The starting design is an antibody Fv modelled against a GIY-YIG nuclease family protein from the Bacteroidota/Chlorobiota group. It sits across a target helix and the neighbouring strands, with the heavy chain making most of the contact. All structures and binding changes here are computer predictions, not laboratory measurements.

Target sequence: MGYDIYQIYFYLREDVEVFIPRFNRILCRKGLYVYTGSGGKNVLSRISRHIRKNKKMHWHIDYLLPFGKVVLIKIIRNLPERNECLINLETFRKFNGHFPIFGFGSSDCRTCPSHLIKIT

Starting design: VH: EVQLVESGGGLVQPGGSLRLSCAASGFTSDFTFMHWVRQAPGKGLEWVASIHLEFGLPSYADSVKGRFTISADTSKNTAYLQMNSLRAEDTAVYYCAREPDDSGSSYSFSDYFAYWGQGTLVTVSS VL: DIQMTQSPSSLSASVGDRVTITCRASQSIGYYLAWYQQKPGKAPKLLIYSTSTLQSGVPSRFSGSRSGTDFTLTISSLQPEDFATYYCQQTYYKPFTFGQGTKVEIK

A model of the two together, with the target as the first chain:
């Protein structure tokens, strides 16, 4: 049984320097980003956790999202022809984006340099 | 029921300018792309420009880059194509097209132009 | 740019015939291909997206398939209302190029 997939579109109003374990200190430029993740057992609960400012840090996105303003959240029903990696790559192509942090949220993905995409 | 209506076409001399409008109605979301596609008389279809209605992000075919500007005003449910330095080869019916807003609940593997207006004719002639 | 080469440029067929239109991409586009129908004086109408998915309201006699960079639109039993010009479009990479069209005439 596959999990539903979610995307969080968020905007950084200014350049931020964040510390993310494994990546150390990272400079994230002002602009529009989208993060693609797998929802796990309860996709709404996971998304709510990411958005909360007072939370335990479990995912790479948890370290960055407190600095951003959420613009849109999409939930994509899991179907045989849809997976996290394919949806992420489609989003990259559709927006002509780039990957600001290699390996971000993509440890199990062989085809994506990152599941964080900077759109602008 | 959704609808796209183009306007602003007409006869213009080479080097002139024209502004096309695409008025949208019946759509529930602007988290999608709008496109301009043109068709010269008796010819095939040519993609001209795209814009994301929420995020902007304009893009253009090389044949119009630097001369045409796509924009959108979501408060008026209208996209625009400002056409400057017009040439005879710009003569065409101009269609606006829009990707489905329903794909926002389920994102597909492809872009596709689900909705089309009826077109507006632009004639560039001396 | 990705060129889309459509064949044939025109064909004549009888009601009930199986009609096949092909479209070749100049490079890999995956499944990012759409088919449109256009009748004289009208805007294009989406028939098929993602190579083989029928748009809502499109009759099941229309189907699409892919082999590598070769794409096929099939009308299994041609009807009088299918007289039109058909275009393929790649949706993989900008500019979103169209094939030159295939005019289907009914005898």
């Amino acid at each position: 049984m596959g999990y539903d997939i979610y995307q969080i579109y968020f905007y950084l109003r200014e350049d931020v320097e964040v510390f993310i374990p494994r990546f150390n200190r990272i400079l994230c430029r002002k602009g529009l980003y989208v993060y693609t993740g797998s929802g796990g057992k309860n996709v709404l609960s996971r998304i709510s956790r990411h958005i909360r400012k007072n939370k335990k840090m479990h995912w790479h996105i948890d370290y960055l999202l407190p600095f951003g303003k959420v613009v849109l959240i999409k939930i994509i029903r899991n179907l045989p022809e849809r997976n996290e990696c394919l949806i992420n790559l489609e989003t990259f192509r559709k927006f002509n984006g780039h990957f600001p942090i290699f390996g971000f949220g993509s440890s199990d993905c062989r085809t994506c340099p990152s599941h964080l995409i900077k759109i602008t | 029921e959704v609808q796209l209506v183009e306007s602003g076409g007409g006869l213009v001399q080479p080097g002139g300018s024209l502004r096309l409008s695409c008025a949208a109605s019946g759509f529930t979301s602007d988290f999608t792309f709008m496109h301009w596609v043109r068709q010269a008389p008796g010819k095939g279809l040519e993609w001209v420009a795209s814009i994301h209605l929420e995020f902007g992000l304009p893009s253009y075919a090389d044949s119009v880059k630097g001369r045409f500007t796509i924009s959108a005003d979501t408060s008026k449910n209208t996209a625009y194509l400002q056409m400057n330095s017009l040439r005879a080869e710009d003569t065409a019916v101009y269609y606006c097209a829009r990707e489905p807003d329903d794909s926002g609940s389920s994102y597909s593997f492809s872009d596709y132009f689900a909705y089309w207006g009826q077109g507006t004719l632009v004639t560039v002639s001396s | 740019d990705i060129q889309m080469t459509q064949s044939p440029s025109s064909l004549s067929a009888s009601v009930g015939d199986r009609v096949t239109i092909t479209c070749r991409a100049s490079q890999s586009i995956g499944y990012y291909l759409a088919w449109y129908q256009q009748k004289p004086g009208k805007a294009p109408k989406l028939l098929i997206y993602s190579t083989s998915t029928l748009q809502s309201g499109v009759p099941s006699r229309f189907s699409g398939s892919r082999s590598g960079t070769d794409f096929t639109l099939t009308i299994s039993s041609l009807q009088p209302e299918d007289f039109a010009t058909y275009y393929c479009q790649q949706t993989y990479y900008k500019p979103f190029t169209f094939g030159q069209g295939t005019k289907v005439e009914i005898k």

Numbering runs sequentially along each chain, not by an antibody scheme. Heavy Phe33, His52, Phe55 and Leu57 gather around target Phe95, while heavy Glu99 and Asp111 form salt bridges with target Lys94. Light Tyr32 and Tyr92 lie against target Arg93, and heavy Phe31 reaches target Leu72 on a strand.

## Design 1: heavy Leu57Gly

Heavy Leu57, in CDR-H2, rests against target Phe95, Ile119 and Thr120, and glycine removes its side chain entirely. Predicted affinity decreases sharply, so the starting design remains the running best. The complex can no longer be placed reliably. Lost hydrophobic packing and a more flexible loop are both plausible causes.

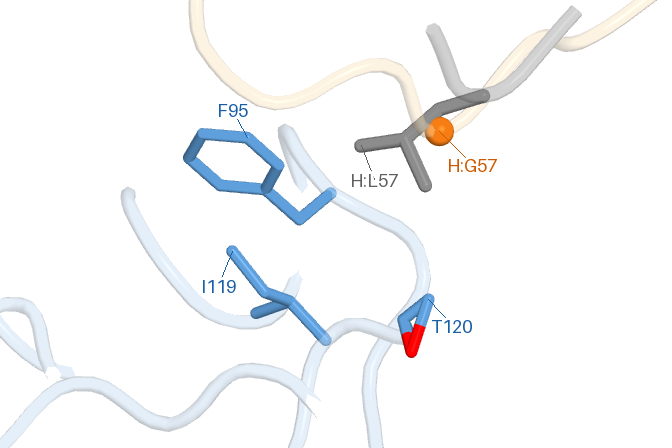
Heavy Leu57Gly, with the old side chain in gray, the new residue in orange, and target Phe95, Ile119 and Thr120 in blue. The close-ups each come from a single predicted structure, whose polar contacts are dashed; some don't hold up in repeat predictions, and the text doesn't count them.

## Design 2: heavy Phe31Asn + heavy Ser105Glu + light Tyr92Trp

Heavy Phe31 covers target Leu72, heavy Ser105 grazes target Ile75, and light Tyr92 leans on target Arg93. This design is a far poorer predicted binder and is dropped. It gives no trustworthy arrangement to inspect. A polar amide facing leucine, a new charge or a larger ring could each be responsible.

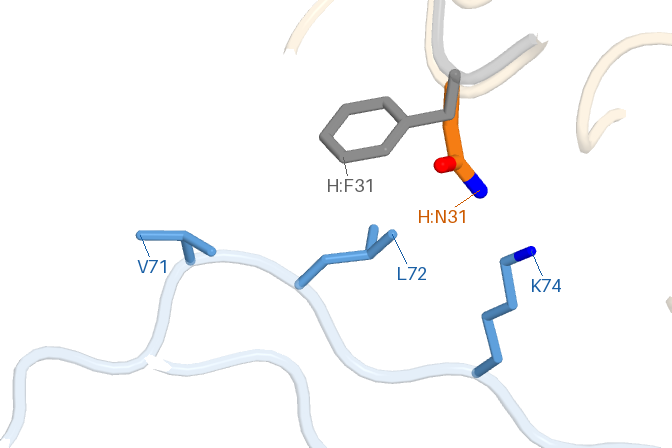
Heavy Phe31Asn beside target Val71, Leu72 and Lys74.

## Design 3: heavy Leu57Ile + heavy Gly104Tyr + light Tyr92Phe

Heavy Leu57 touches the target's Phe95 patch and light Tyr92 its Arg93, while heavy Gly104 in CDR-H3 has no consistent partner. The combination is predicted to impair binding and is not kept. Its position on the target is uncertain, and I cannot separate the effects of the shifted branch, the added ring and the lost hydroxyl.

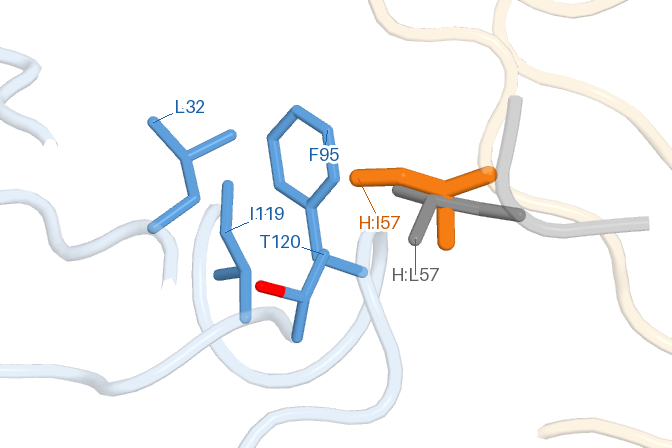
Heavy Leu57Ile with target Leu32, Phe95, Ile119 and Thr120.

## Design 4: heavy Phe55Trp + heavy Ser105Thr + heavy Ser110Gln

Heavy Phe55 in CDR-H2 nestles among target Tyr9, Leu32 and Phe95. Heavy Ser105 only brushes target Ile75, and heavy Ser110 makes no lasting contact. Predicted affinity decreases greatly, and the starting design stays. No dependable binding mode emerges. Tryptophan may be too large for that hydrophobic site, although the two CDR-H3 mutations could also contribute.

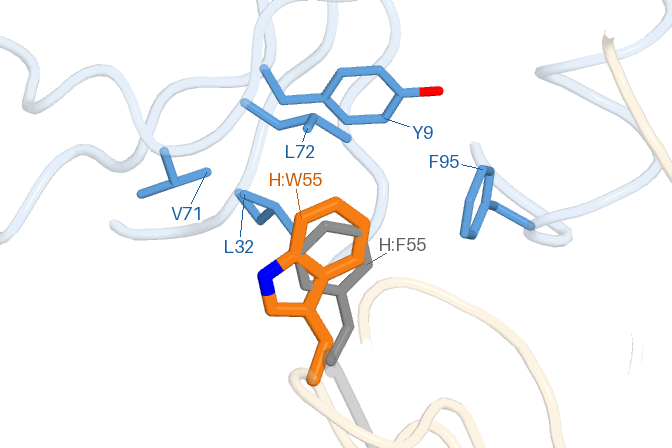
Heavy Phe55Trp among target Tyr9, Leu32, Val71, Leu72 and Phe95.

## Design 5: heavy Asp111Ser

Heavy Asp111 in CDR-H3 supplies one of the salt bridges to target Lys94. With serine, predicted binding is about the same, and the mutation is not carried forward. The serine hardly reaches the lysine, but heavy Asp102 gains a salt bridge to target Lys74. That gain may offset the loss, or heavy Glu99 may be partner enough for target Lys94.

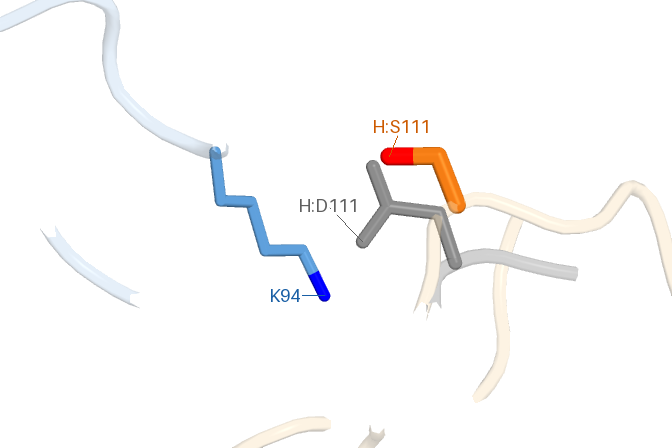
Heavy Asp111Ser next to target Lys94.

## Design 6: heavy Glu54Leu + heavy Leu57Ile + heavy Tyr107Trp

Heavy Glu54 has no regular contact, heavy Leu57 sits on the target's Phe95 patch, and heavy Tyr107 in CDR-H3 skims target Lys74, Ile76, Arg82 and Glu90. Together the mutations are predicted to improve binding, and this becomes the running best.

Heavy Trp107 now packs against target Ile76, Ile87 and Glu90. Heavy Ile57 keeps the leucine's partners, and heavy Leu54 finds none. The broader indole plausibly fills space between strand and helix, though no mutation is tested alone. Isoleucine is tolerated here, which shifts suspicion in design 3 toward its companions.

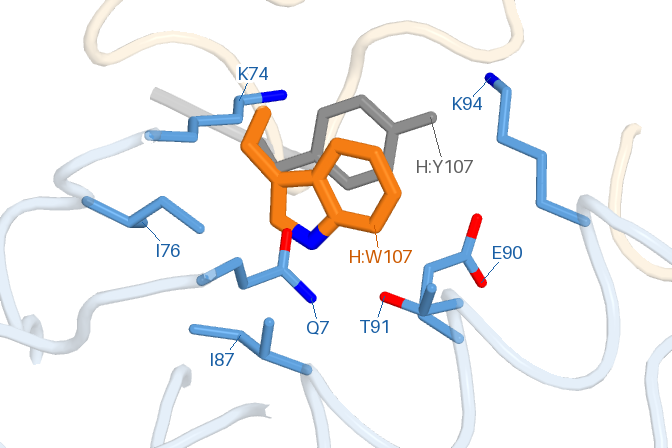
Heavy Tyr107Trp with target residues including Lys74, Ile76, Ile87 and Glu90.

## Design 7: heavy Ser105Thr + light Tyr93Glu + light Lys94Tyr

In the new running best, the backbone of heavy Ser105 hydrogen-bonds to target Arg82. In CDR-L3, light Tyr93 lies on target Arg93, and light Lys94 hydrogen-bonds to the backbone of target Lys94. Predicted affinity is essentially unchanged, so the running best stands.

Light Tyr94 keeps that bond and adds packing against target Lys94 and Asn96, and the backbone of heavy Phe109 gains a bond to target Glu90. However, heavy Thr105 disengages, heavy Asp111 loses its packing on target Lys94, and light Glu93 scarcely meets target Arg93 despite their opposite charges. Gains and losses seem to cancel.

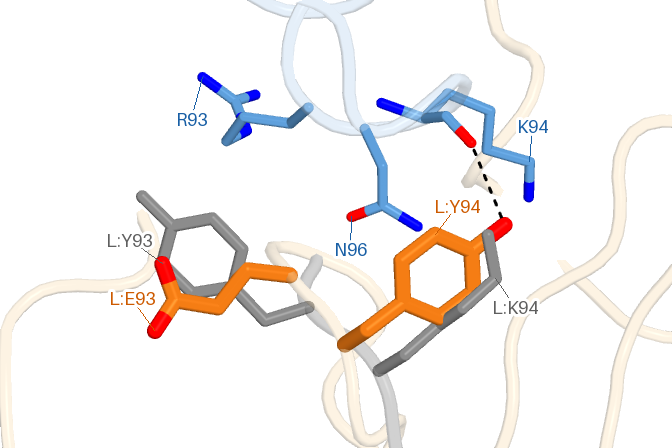
Light Tyr93Glu + light Lys94Tyr near target Arg93, Lys94 and Asn96.

## Design 8: heavy Ser108Glu

Heavy Ser108 in CDR-H3 has no settled contact with the target. The glutamate version is a comparable predicted binder and is set aside. The new charge finds no partner either, which probably explains the indifference. Elsewhere, heavy Ser106 gains a backbone hydrogen bond to target Lys74, while heavy Ile57 and Asp111 lose packing against target Phe95 and Lys94, respectively.

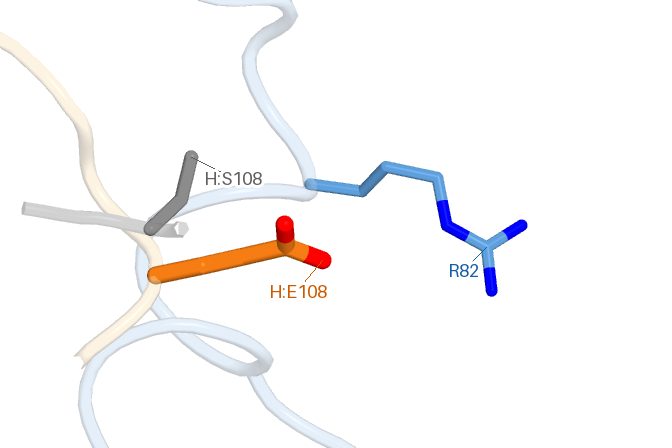
Heavy Ser108Glu with target Arg82.

## Design 9: heavy Gly104Leu

Heavy Gly104 lies at the edge of the target's strands, just brushing Lys74 and Ile75. With leucine, predicted affinity increases, and the mutation joins the running best.

Heavy Leu104 lies against target Leu72 and makes a main-chain to main-chain hydrogen bond with target Ile75. The backbone of heavy Ser106 also bonds to target Lys74. Heavy Phe31, Ile57 and Asp111 give up packing against target Tyr9, Phe95 and Lys94, respectively. My reading is that leucine buries hydrophobic surface and steadies a flexible loop where its backbone can pair with the strand. Tyrosine here was part of the poorer design 3, so bulk alone may not suffice.

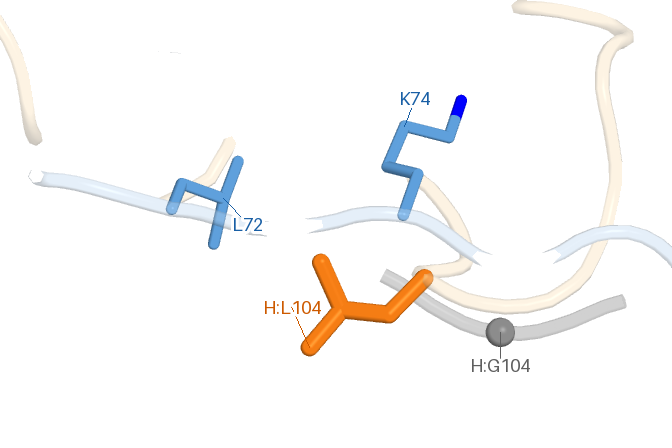
Heavy Gly104Leu beside target Leu72 and Lys74.

## Design 10: heavy Phe31Leu

Heavy Phe31 in CDR-H1 now contacts target Leu72 and Lys74. Leucine leaves predicted binding about level, and phenylalanine is retained. The smaller side chain still covers target Leu72 but not Lys74, and heavy Phe55 loses touch with target Val71. A hydrophobic group seems sufficient here, aromatic or not.

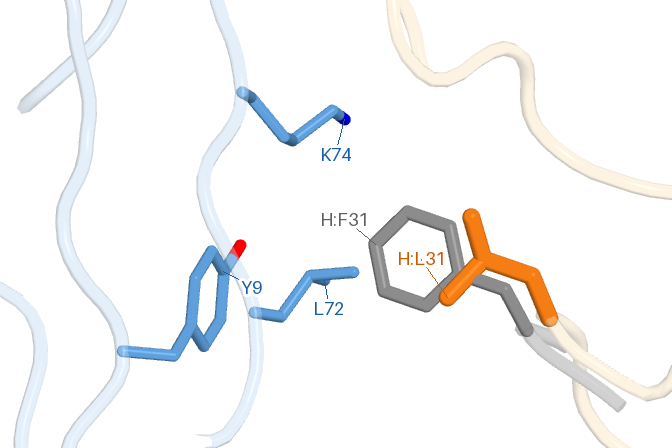
Heavy Phe31Leu with target Tyr9, Leu72 and Lys74.

## Design 11: heavy Ser103Gly

Heavy Ser103 in CDR-H3 hydrogen-bonds through its backbone to target Lys74. Glycine is predicted to impair binding, so serine stays. The bond disappears, leaving only a glancing contact. Since glycine has the same backbone groups available, the likely cause is conformational: a freer loop holds them in place less well.

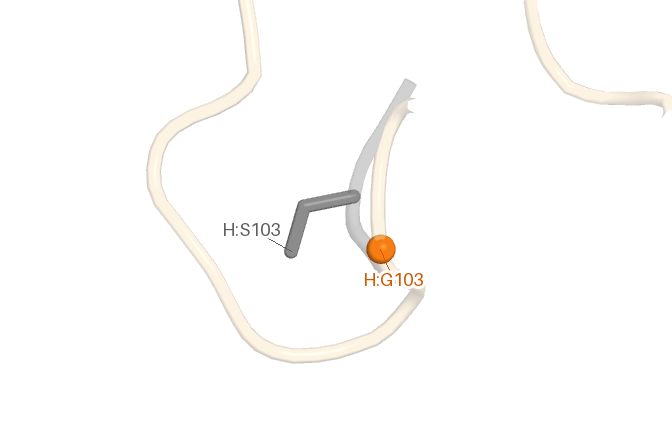
Heavy Ser103Gly, with no target residue close enough to draw.

## Design 12: heavy Phe33Tyr + light Tyr93Lys + light Phe96Tyr

Heavy Phe33 in CDR-H1 presses against target Lys94 and Phe95. Light Tyr93 now touches and hydrogen-bonds to target Asn96, while light Phe96 has no stable target contact. This design is a better predicted binder, and all three mutations enter the running best.

Heavy Tyr33 keeps the same partners, and neither light Lys93 nor light Tyr96 engages the target steadily. The contacts do not explain the gain, and no single mutation can be credited.

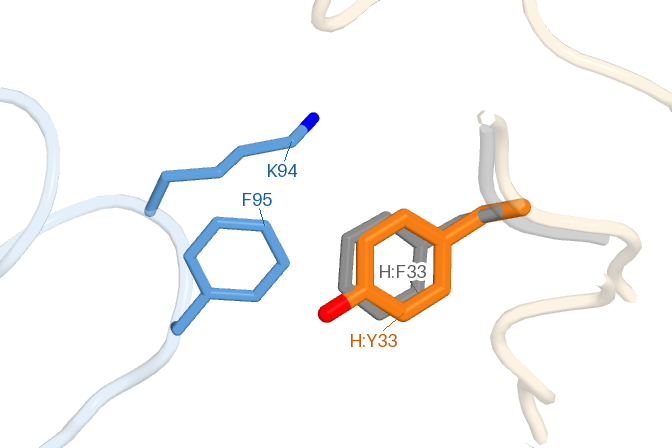
Heavy Phe33Tyr against target Lys94 and Phe95.

## Design 13: light Gly30Ser

Light Gly30 in CDR-L1 makes no persistent contact with the target. Predicted affinity holds about steady with serine, and the running best is unchanged. The serine also stays clear, probably too far away to matter.

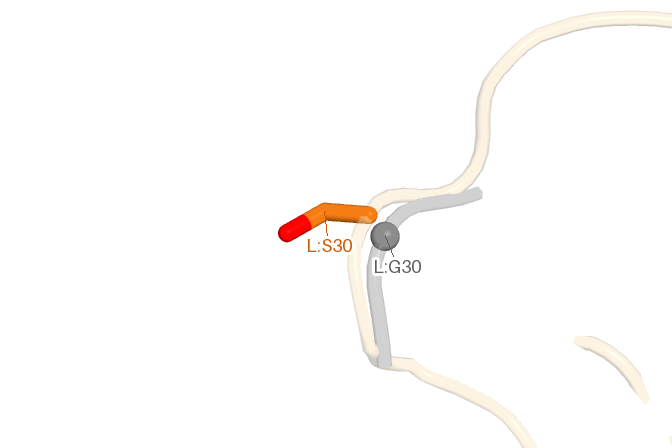
Light Gly30Ser, with no target residue near enough to show.

## Design 14: light Tyr31Ser

The neighbouring light Tyr31 also lacks a regular target partner. Replacing it is predicted to leave binding much the same, and tyrosine is kept. Serine makes no contact either, suggesting that the ring contributes little to this interface.

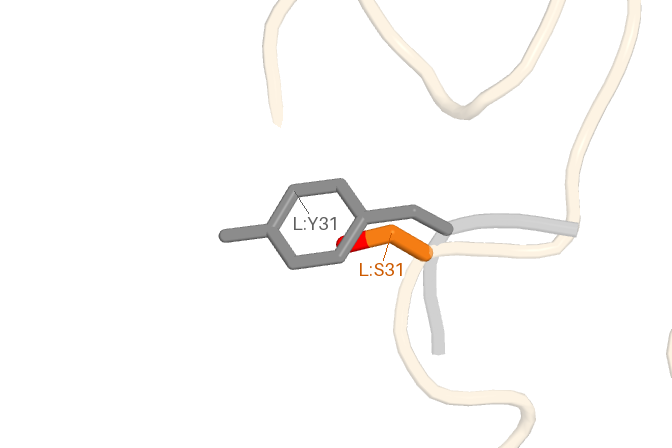
Light Tyr31Ser, with no target residue within drawing range.

## Design 15: heavy Tyr112Trp

Heavy Tyr112, near the end of CDR-H3, has no sustained contact with the target. The tryptophan version is a similar predicted binder and is not adopted. The larger ring remains unengaged, and heavy Ser103 loses its backbone bond to target Lys74. That loss has no evident cost here, hinting that the penalty in design 11 involves more than this bond.

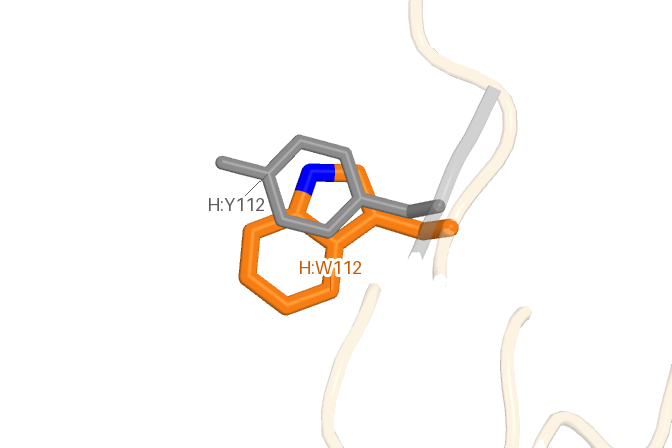
Heavy Tyr112Trp, with no target residue close enough to appear.

## The final design and what the target favors

The overall best is design 12, a far better predicted binder than the start, although its modelled interface is only moderately certain. It carries heavy Phe33Tyr + Glu54Leu + Leu57Ile + Gly104Leu + Tyr107Trp and light Tyr93Lys + Phe96Tyr.

Final design: VH: EVQLVESGGGLVQPGGSLRLSCAASGFTSDFTYMHWVRQAPGKGLEWVASIHLLFGIPSYADSVKGRFTISADTSKNTAYLQMNSLRAEDTAVYYCAREPDDSLSSWSFSDYFAYWGQGTLVTVSS VL: DIQMTQSPSSLSASVGDRVTITCRASQSIGYYLAWYQQKPGKAPKLLIYSTSTLQSGVPSRFSGSRSGTDFTLTISSLQPEDFATYYCQQTYKKPYTFGQGTKVEIK

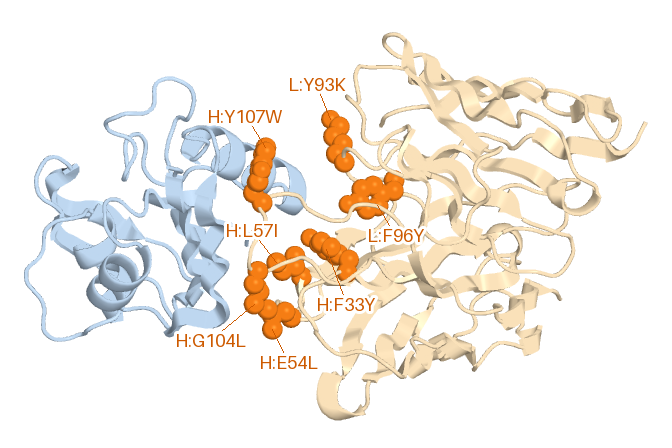
The final complex, with the target in pale blue, the binder in pale orange and side chains that differ from the start as orange spheres.

The predictions favor rings around target Phe95, supplied by heavy Tyr33, His52, Phe55 and Phe109, with leucine or isoleucine at heavy 57 covering target Ile119 and Thr120. Along the helix, heavy Glu99 pairs with target Lys94, and light Tyr32 and Tyr92 hold target Arg93. Heavy Asp111 bridges both basic residues, but it lies near the like charge of target Glu90 and is replaceable by serine in the starting design.

In CDR-H3, they favor leucine at heavy 104, the only gain isolated to one mutation, with its side chain on target Leu72 and its backbone paired with target Ile75. Serine suits heavy 103, and a hydrophobic residue at heavy 31 helps cover the same strand. Tryptophan at heavy 107, finally resting on target Leu86, Ile87 and Glu90, looks useful, though it arrives with other mutations.

The predictions argue against glycine at heavy 57 or 103. Asparagine at heavy 31 and tryptophan at heavy 55 are suspect, but appear only in combinations. Single mutations at positions that do not reach the target bring no predicted gain.